The target is the DNA replication and repair protein RecF.

Target sequence: MTILNLHVENLRNLAAVTIEPDARLNHLYGSNGAGKTSVLEAISVLSRGRSFRTPHASELTGPEERAFRVFAQIRDPGGTEHRIGLERSSSHWRGRIDGSDVRQLSQLSKLLPLVVLEPDSHLLVSGPPDTRRRFLDWGMFHVERGFLEEWRAFSRALKQRNSALRAQHEDVLDSVDDVLARHGMRLDAMRKAHADQLSGKIDAALDALKARIQRVELSYLPGWKGESYAEALVARRSRDLDRGNTGVGPHRADLGIVCDGVTARTVLSRGEQKALAAAMLVTQAELMKEHGQQPVLLLDDLASEFDREHFDAVLTHVLSLGGQAWVTGTEKTPLNTPHSVFHVEQGAVQELV

Starting binder: MTTKEIIESALKLLLSGNVLVMYLKYLKNVKPELKEEFKEFAEEIDQLFINDPDYDEFFAPDPDELETPPNVKKEIRKKRKKLESFFPKD

Backbone model:
Amino acid sequence: MTILNLHVENLRNLAAVTIEPDARLNHLYGSNGAGKTSVLEAISVLSRGRSFRTPHASELTGPEERAFRVFAQIRDPGGTEHRIGLERSSSHWRGRIDGSDVRQLSQLSKLLPLVVLEPDSHLLVSGPPDTRRRFLDWGMFHVERGFLEEWRAFSRALKQRNSALRAQHEDVLDSVDDVLARHGMRLDAMRKAHADQLSGKIDAALDALKARIQRVELSYLPGWKGESYAEALVARRSRDLDRGNTGVGPHRADLGIVCDGVTARTVLSRGEQKALAAAMLVTQAELMKEHGQQPVLLLDDLASEFDREHFDAVLTHVLSLGGQAWVTGTEKTPLNTPHSVFHVEQGAVQELV
Amino acid sequence: MTTKEIIESALKLLLSGNVLVMYLKYLKNVKPELKEEFKEFAEEIDQLFINDPDYDEFFAPDPDELETPPNVKKEIRKKRKKLESFFPKD
Repeated sequence: MTILNLHVENLRNLAAVTIEPDARLNHLYGSNGAGKTSVLEAISVLSRGRSFRTPHASELTGPEERAFRVFAQIRDPGGTEHRIGLERSSSHWRGRIDGSDVRQLSQLSKLLPLVVLEPDSHLLVSGPPDTRRRFLDWGMFHVERGFLEEWRAFSRALKQRNSALRAQHEDVLDSVDDVLARHGMRLDAMRKAHADQLSGKIDAALDALKARIQRVELSYLPGWKGESYAEALVARRSRDLDRGNTGVGPHRADLGIVCDGVTARTVLSRGEQKALAAAMLVTQAELMKEHGQQPVLLLDDLASEFDREHFDAVLTHVLSLGGQAWVTGTEKTPLNTPHSVFHVEQGAVQELV
Repeated sequence: MTTKEIIESALKLLLSGNVLVMYLKYLKNVKPELKEEFKEFAEEIDQLFINDPDYDEFFAPDPDELETPPNVKKEIRKKRKKLESFFPKD
């Protein structure tokens, strides 16, 4: 997927910005707070309905504004073009594709696959399990037919089980648990298969990025013990009734990250965690490409995260995937590949010739 | 439990998005000849949630805390009489 034109209104300090990006590589530079990361956040909102820095529209909306808007022309790998747009406020959103309203954010998200490497990406390694579950689910959303349907069915059954637990509707729990376990087992199987594919590719990605990390394994860790989720739900039922929530299942799962048999976050430095997170994100982009997708790559503040050798390795590998890349930094960085350069200052974006 | 109490409890469950729980809890009280129609009714209500643009569990920060949209609540309230028709009169 290639962004041909981007228009942003009232997002942070971006009052009204239009960018005609290069199809392959775009470098945005400017001082901290100028708006360069806000441009990438606009792309993230258009793709995911939310920024990679915050899920909350109120934190993104410009001062004294009620809503922000993002608009783009995009081209798929087959040459088909779309016009997509999103308006967000604290209370709602409104999406459009080719002049028609959309019913769900997933309709926009399917058209704009996205991978984001940013200063907090090391939290993919060291952060809470929810970060790794979102990473897995985002990858499967783009590559696995039927994933979103099973995920939604699981999520709705889980919400209803939790409601039944809080209201002490014990008489429905056997039937609710059957529905929950059926969809939960399917979601679990999809996640495990996806994690195995990522694990098979991660060492090659680390080598391409010139990271000195080897023998990495990614393992899906189910959120229950034993083989039967239905049995785990029954076994935990008394505690779940007391707490008013479901203590086991796919919503409690994790992606285990091990280096040479040892938990990665306990043995890797912050810099090594950043390199591993980059390799995981690039591996996700590679897997999307293998399934006929072409994600846009956002590389926020890349020069501050990596020395020049690793910066060049990351960028070279990202570009080898064939998609469009956007790189930000505080200074204009010499790049070896044809690109457009944009200076960002006080919410204004100007292309340099 | 009276039929009036069943209908009020069922409506409360529907308005909070607990369509499956409502169905499972009250299926035994439905007129025997209407049990298939009751299932279709529950599925119809479920579609109101699935098709509402403000109800997107995948992109929600916390799916368990996702509130029923006002438009969905309005549509559910319009179906009170149909809901009542599934149950015997007291």

Every structure and binding outcome described here comes from prediction, and none from measurement.

The mutant S9D/K12E/D46E/E57P ranks better than the starting binder. In binder helix 3, E46 keeps the salt bridge that D46 made with target R156, and its longer side chain also lies against the arginine. In the binder loop that follows, P57 gives up the glutamate's salt bridge to R156 but stays against target W151. Positions 9 and 12, in helix 1, have no lasting contact before or after, while binder K25 gains a hydrogen bond to target H169. A closer fit around R156 may explain the gain, although no swap is tested alone. All four are carried forward.

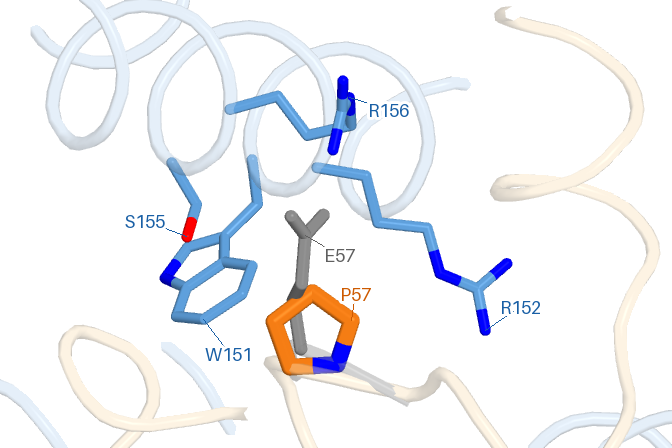
The E57P swap beside target W151, R152, S155 and R156, with the old side chain in gray, the new one in orange and target residues in blue. These views use one predicted model apiece and draw its polar contacts as dashes; the text follows the consensus of the predictions, so the two can differ.

With E46P/A60M, predicted binding is far weaker. The binder can no longer be placed reliably, so its new contacts are unknown. Binder A60 only grazed target R50, whereas E46 was paired with target R156. Proline removes that charge and, lacking an amide hydrogen, may disrupt helix 3, which makes it the likelier cause. Neither swap is kept.

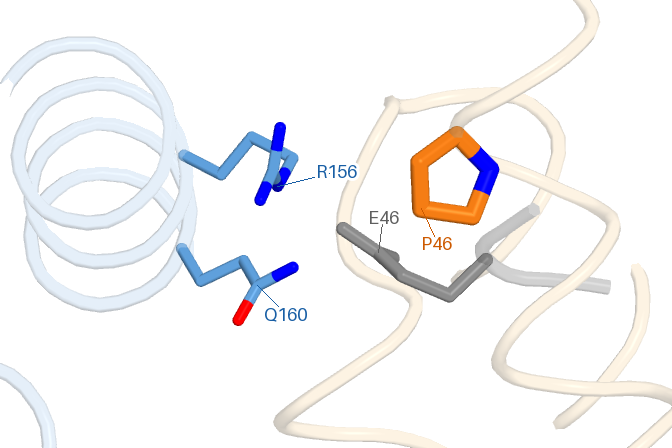
The E46P swap with target R156 and Q160.

The calculation favors V19P/F49Y/A60N. Near the start of binder helix 2, V19 made a backbone hydrogen bond to target Q160, while P19 only brushes Q160 and R156. Binder V21 also loses its backbone bond to Q160, but E46 gains a hydrogen bond to that residue. Binder Y49 rests against R156 as the phenylalanine did, and N60 lightly touches target W151. Contacts with target Q104 and P55 are lost. Proline often suits the first turn of a helix and may steady this one, though its share of the gain is uncertain. This mutant becomes the best design so far.

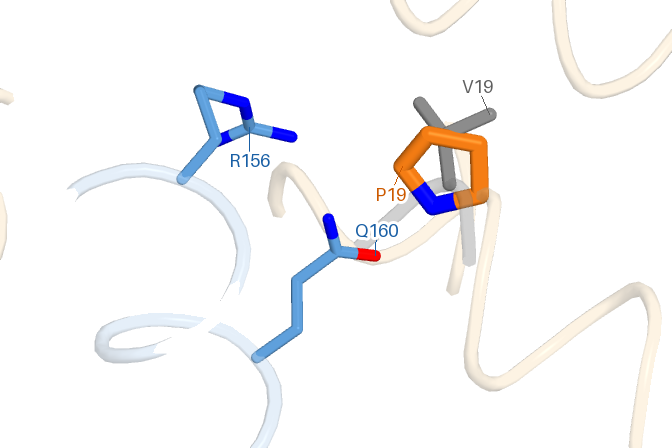
The V19P swap with target R156 and Q160.

N18H/I50Y/D52H/P61L ranks far worse and is set aside. Binder H18 preserves the asparagine's hydrogen bond to target S163 and adds packing against K159 and Q160. In helix 3, replacing I50 with tyrosine trades contact with target R156 for contact with R152 and a hydrogen bond to the E149 backbone. Binder H52 and L61 lose the faint contacts of their predecessors. Leaving R156 may be costly, but the contacts do not readily explain so large a drop.

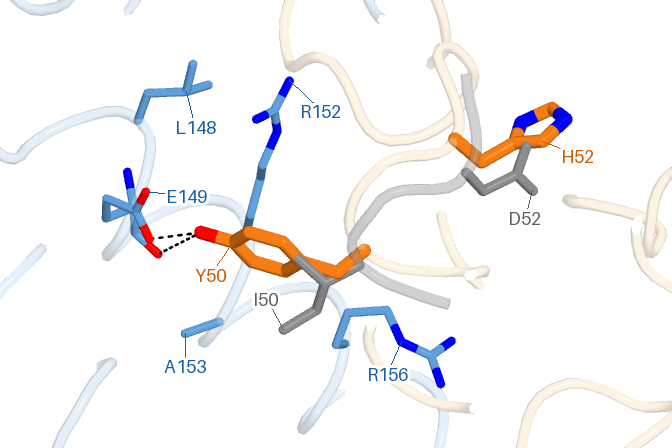
The I50Y and D52H swaps with target L148, E149, R152, A153 and R156.

The predicted effect of V21I/E36K/E46D/P57D is negative. Binder I21 lies against target Q160 as valine did, position 36 stays out of contact, and D46 retains the glutamate's partners. Binder D57 remains on target W151 and adds a hydrogen bond to S155, while binder K25 loses its packing against target H169. With so much preserved, the cause is unclear, although D57 does put a charge beside an aromatic ring and may loosen the loop. The swaps are discarded.

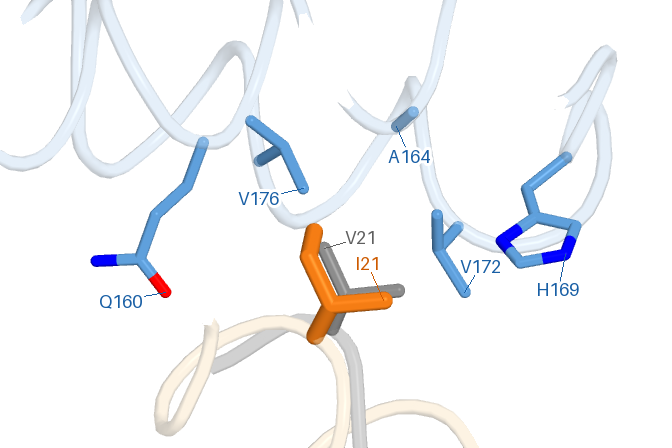
The V21I swap with target Q160, A164, H169, V172 and V176.

L24F on its own makes predicted binding stronger. From binder helix 2, the leucine touched target V172, S175 and V176. Phenylalanine keeps these partners and reaches V179 as well. The larger ring probably covers this mostly nonpolar helix face more fully, and the design improves even though binder K25 loses contact with target H169. F24 joins the best design so far.

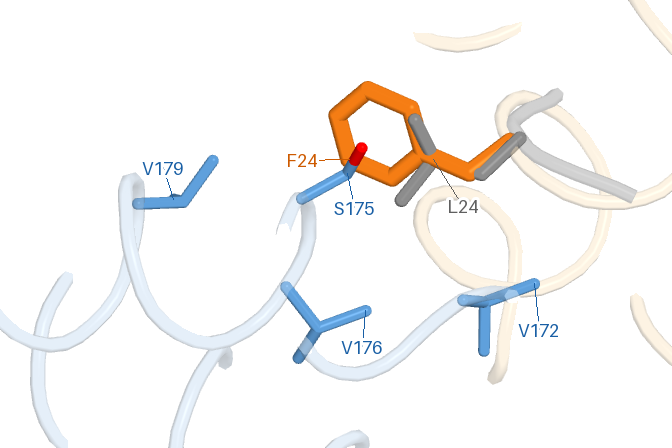
The L24F swap with target V172, S175, V176 and V179.

P19N/E46S is strongly disfavored by the calculation. Binder N19 forms hydrogen bonds to target R156 and Q160, but the short S46 hardly reaches R156 and loses both the salt bridge and the bond to Q160. Binder G17, I50 and Y55 also lose interactions with R156. The new hydrogen bonds seem a poor substitute for a charged partner and close packing around this arginine. P19 and E46 stay.

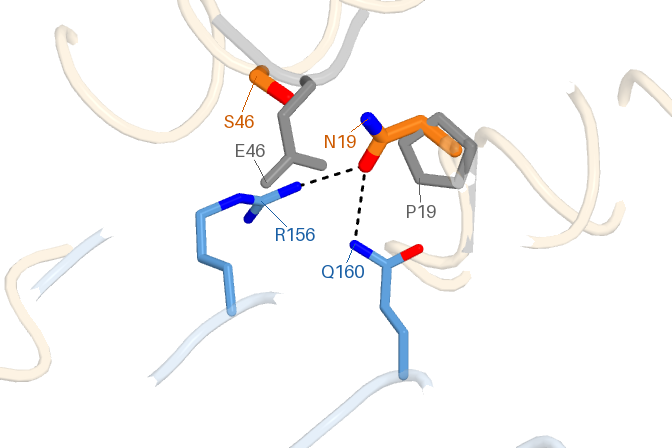
The P19N and E46S swaps with target R156 and Q160.

N51D leaves the ranking about the same. This helix 3 residue skims target R103 and Q104 as asparagine, and only Q104 as aspartate. The neighboring binder loop shifts some contacts, with D54 gaining a hydrogen bond to target W93 and F58 losing touch with target F147 and L148. Position 51 appears too peripheral for the charge to help, and the swap is not adopted.

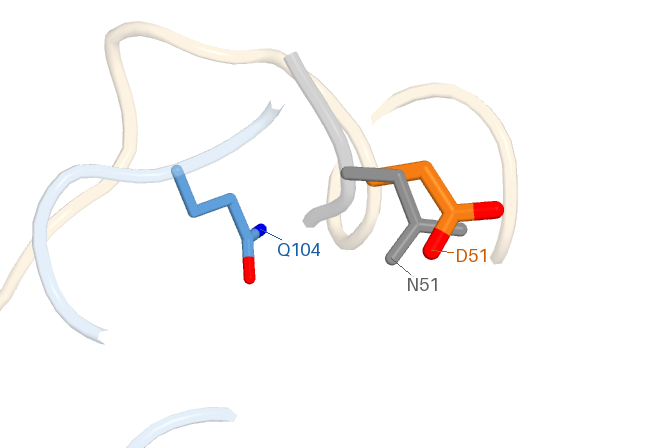
The N51D swap with target Q104.

For Y55E/P57W, predicted binding is essentially unchanged. Binder Y55 lay against target R156 and K159 and hydrogen-bonded to the arginine, whereas E55 finds no stable partner. The bulky W57 extends beyond target W151 to S106, F141, F147 and L148. Meanwhile binder F58 loses contact with F141, and binder D56 moves its salt bridge from target R152 to R50. These gains and losses may cancel. The best design so far retains Y55 and P57.

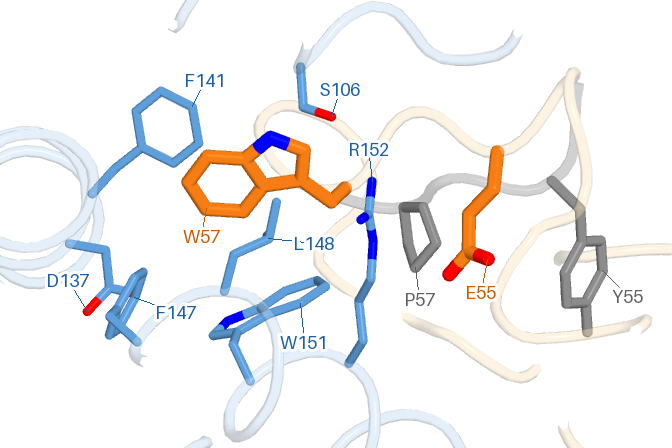
The P57W and Y55E swaps with target S106, D137, F141, F147, L148, W151 and R152.

P19V/Q47S ranks worse. Binder V19 restores the backbone hydrogen bond to target Q160, while binder V21 shifts from Q160 to target H169. Position 47, in helix 3, has no persistent contact in either form. The result fits the idea that proline's control of the backbone is worth more than that hydrogen bond, though serine could also weaken helix 3. Both swaps are dropped.

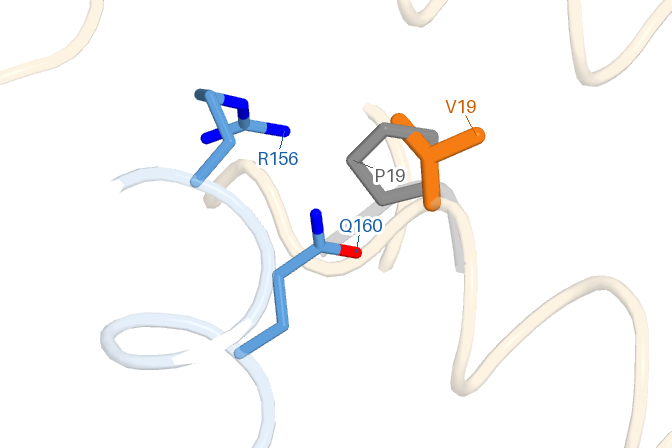
The P19V swap with target R156 and Q160.

N18T/I50D/P61T has a large negative predicted effect. Binder T18 rests against target Q160 but lacks the hydrogen bond to S163, and T61 gives up the proline's contact with target P55. Binder D50 stays against target R156 and adds a salt bridge, while binder G17 and Y55 lose their hydrogen bonds to that arginine. Another carboxylate close to E46 may disturb the arrangement around R156, but the other swaps could matter as much. The mutant is rejected.

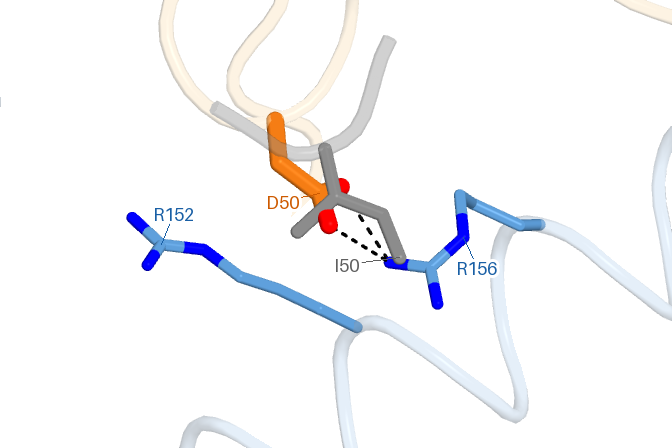
The I50D swap with target R152 and R156.

Predicted binding weakens with S16E/Y49E. Binder position 16, in helix 1, makes only glancing contact with target K159 either way. In helix 3, E49 loses the tyrosine's packing against target R156 and forms no salt bridge in return, and binder Y55 loses its hydrogen bond there. An aromatic ring offers arginine a broad surface, which plausibly serves better here than another negative charge. Neither swap is retained.

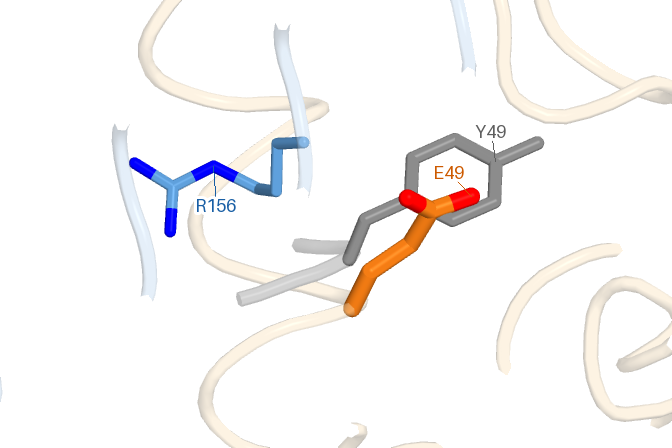
The Y49E swap with target R156.

N29Y/P63S ranks better and becomes the best design so far. Neither position, in binder helices 2 and 4 respectively, holds a contact with the target before or after. Binder D64 gains a backbone hydrogen bond to target K159, and binder Y55 loses its hydrogen bond to target R156, which suggests that the latter bond is dispensable. Removing P63 may free the adjacent backbone to meet K159, but any such explanation is indirect.

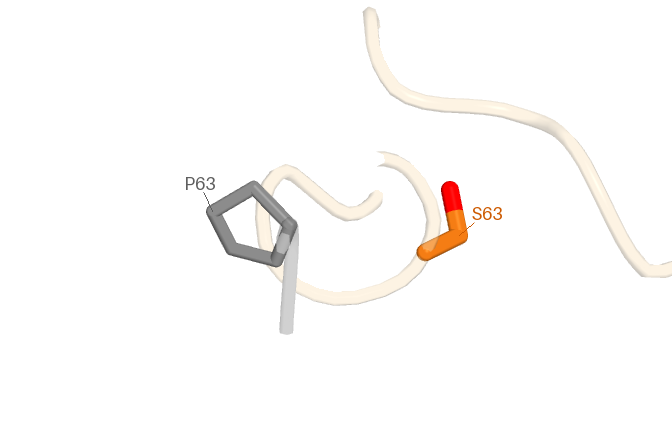
The P63S swap, with the old binder laid onto the new pose and no target residue near enough to be drawn.

The calculation strongly disfavors F58D/F59I. In the binder loop, F58 nestled among target D137, W138, F141, F147, L148 and W151, and F59 covered L105, S106, S109, W138 and F141. Their replacements leave this largely hydrophobic surface, with D58 merely grazing target R48, R50 and R134, and I59 only R50. The salt bridge from binder D56 to target R152 and the bond from binder D64 to target K159 also disappear. Lost aromatic burial is the likely cause, and both phenylalanines are kept.

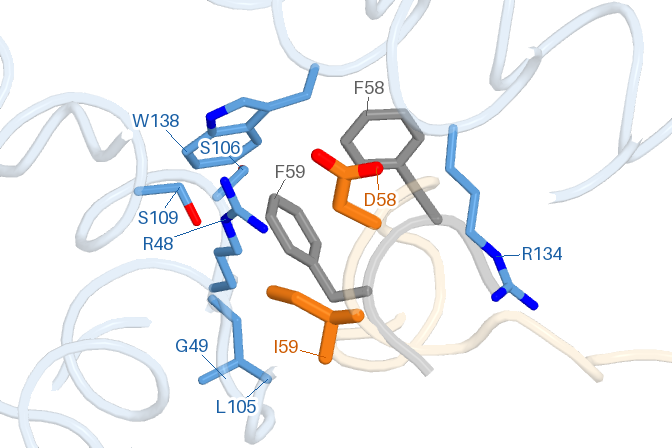
The F58D and F59I swaps with target R48, G49, L105, S106, S109, R134 and W138.

The predicted effect of N51A is roughly neutral. Binder N51 only skirts target Q104, and alanine is similarly marginal beside R103 and Q104. As with aspartate, the side chain seems to contribute little at this edge of the interface. N51 remains.

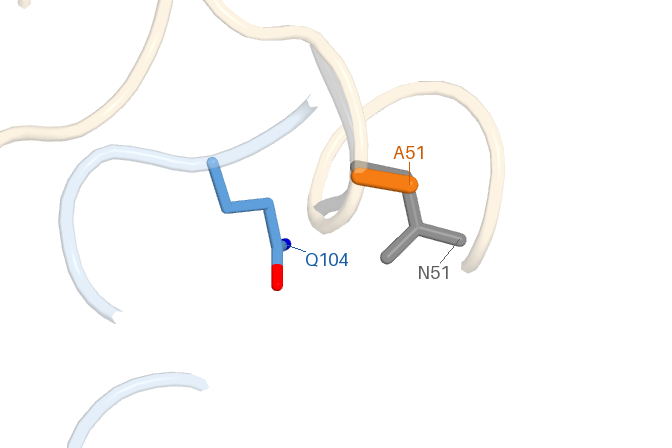
The N51A swap with target Q104.

P19Q/E46D gives weaker predicted binding and is not taken up. Binder Q19 makes hydrogen bonds to target R156 and Q160. The shorter D46 keeps the salt bridge to R156 but loses its packing there and its bond to Q160, and binder G17 and I50 also lose their interactions with R156. As in P19N/E46S, added polar contacts at position 19 apparently fail to offset a looser fit around the arginine, though the two swaps cannot be separated.

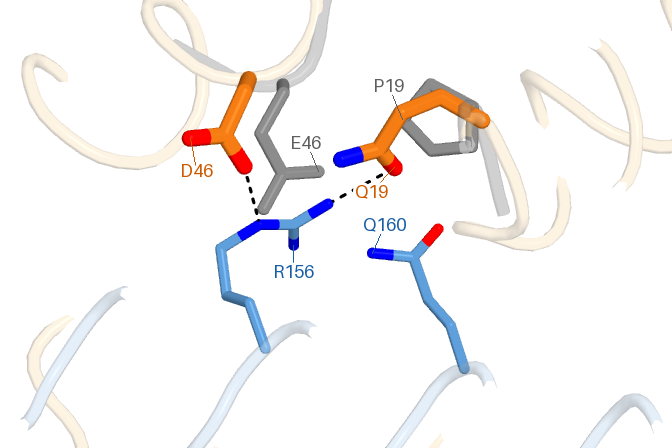
The P19Q and E46D swaps with target R156 and Q160.

The best design overall carries S9D/K12E/V19P/L24F/N29Y/D46E/F49Y/E57P/A60N/P63S. It ranks far better than the starting binder, and its interface is predicted with confidence.

Final binder: MTTKEIIEDALELLLSGNPLVMYFKYLKYVKPELKEEFKEFAEEIEQLYINDPDYDPFFNPDSDELETPPNVKKEIRKKRKKLESFFPKD

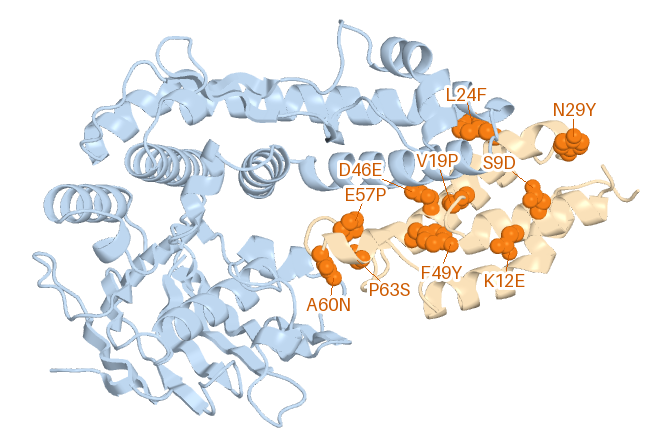
The whole final complex, with the target in pale blue, the binder in pale orange and the side chains that differ from the start as orange spheres.

The predictions favor a binder that covers two nonpolar regions of RecF and fits closely around target R156. Binder F58 and F59 fill the region around target W138, F141 and W151, and replacing them together with aspartate and isoleucine is very costly. Phenylalanine at binder position 24 covers the target face from V172 to V179, and it is the only improvement traced to a single swap.

Around target R156 and Q160, the favored designs combine glutamate at binder position 46, an aromatic ring at 49, isoleucine at 50 and proline at 19, although these preferences are inferred from combined swaps. Binder N18, D56 and the D64 backbone add polar links to target S163, R152 and K159, respectively, while position 51 tolerates both alternatives tried. The calculations argue against mutants that shorten E46 or replace it with proline, put acids at 49 or 50, or exchange P19 for a hydrogen-bonding residue. On this surface, an added hydrogen bond or salt bridge does not by itself mean stronger predicted binding.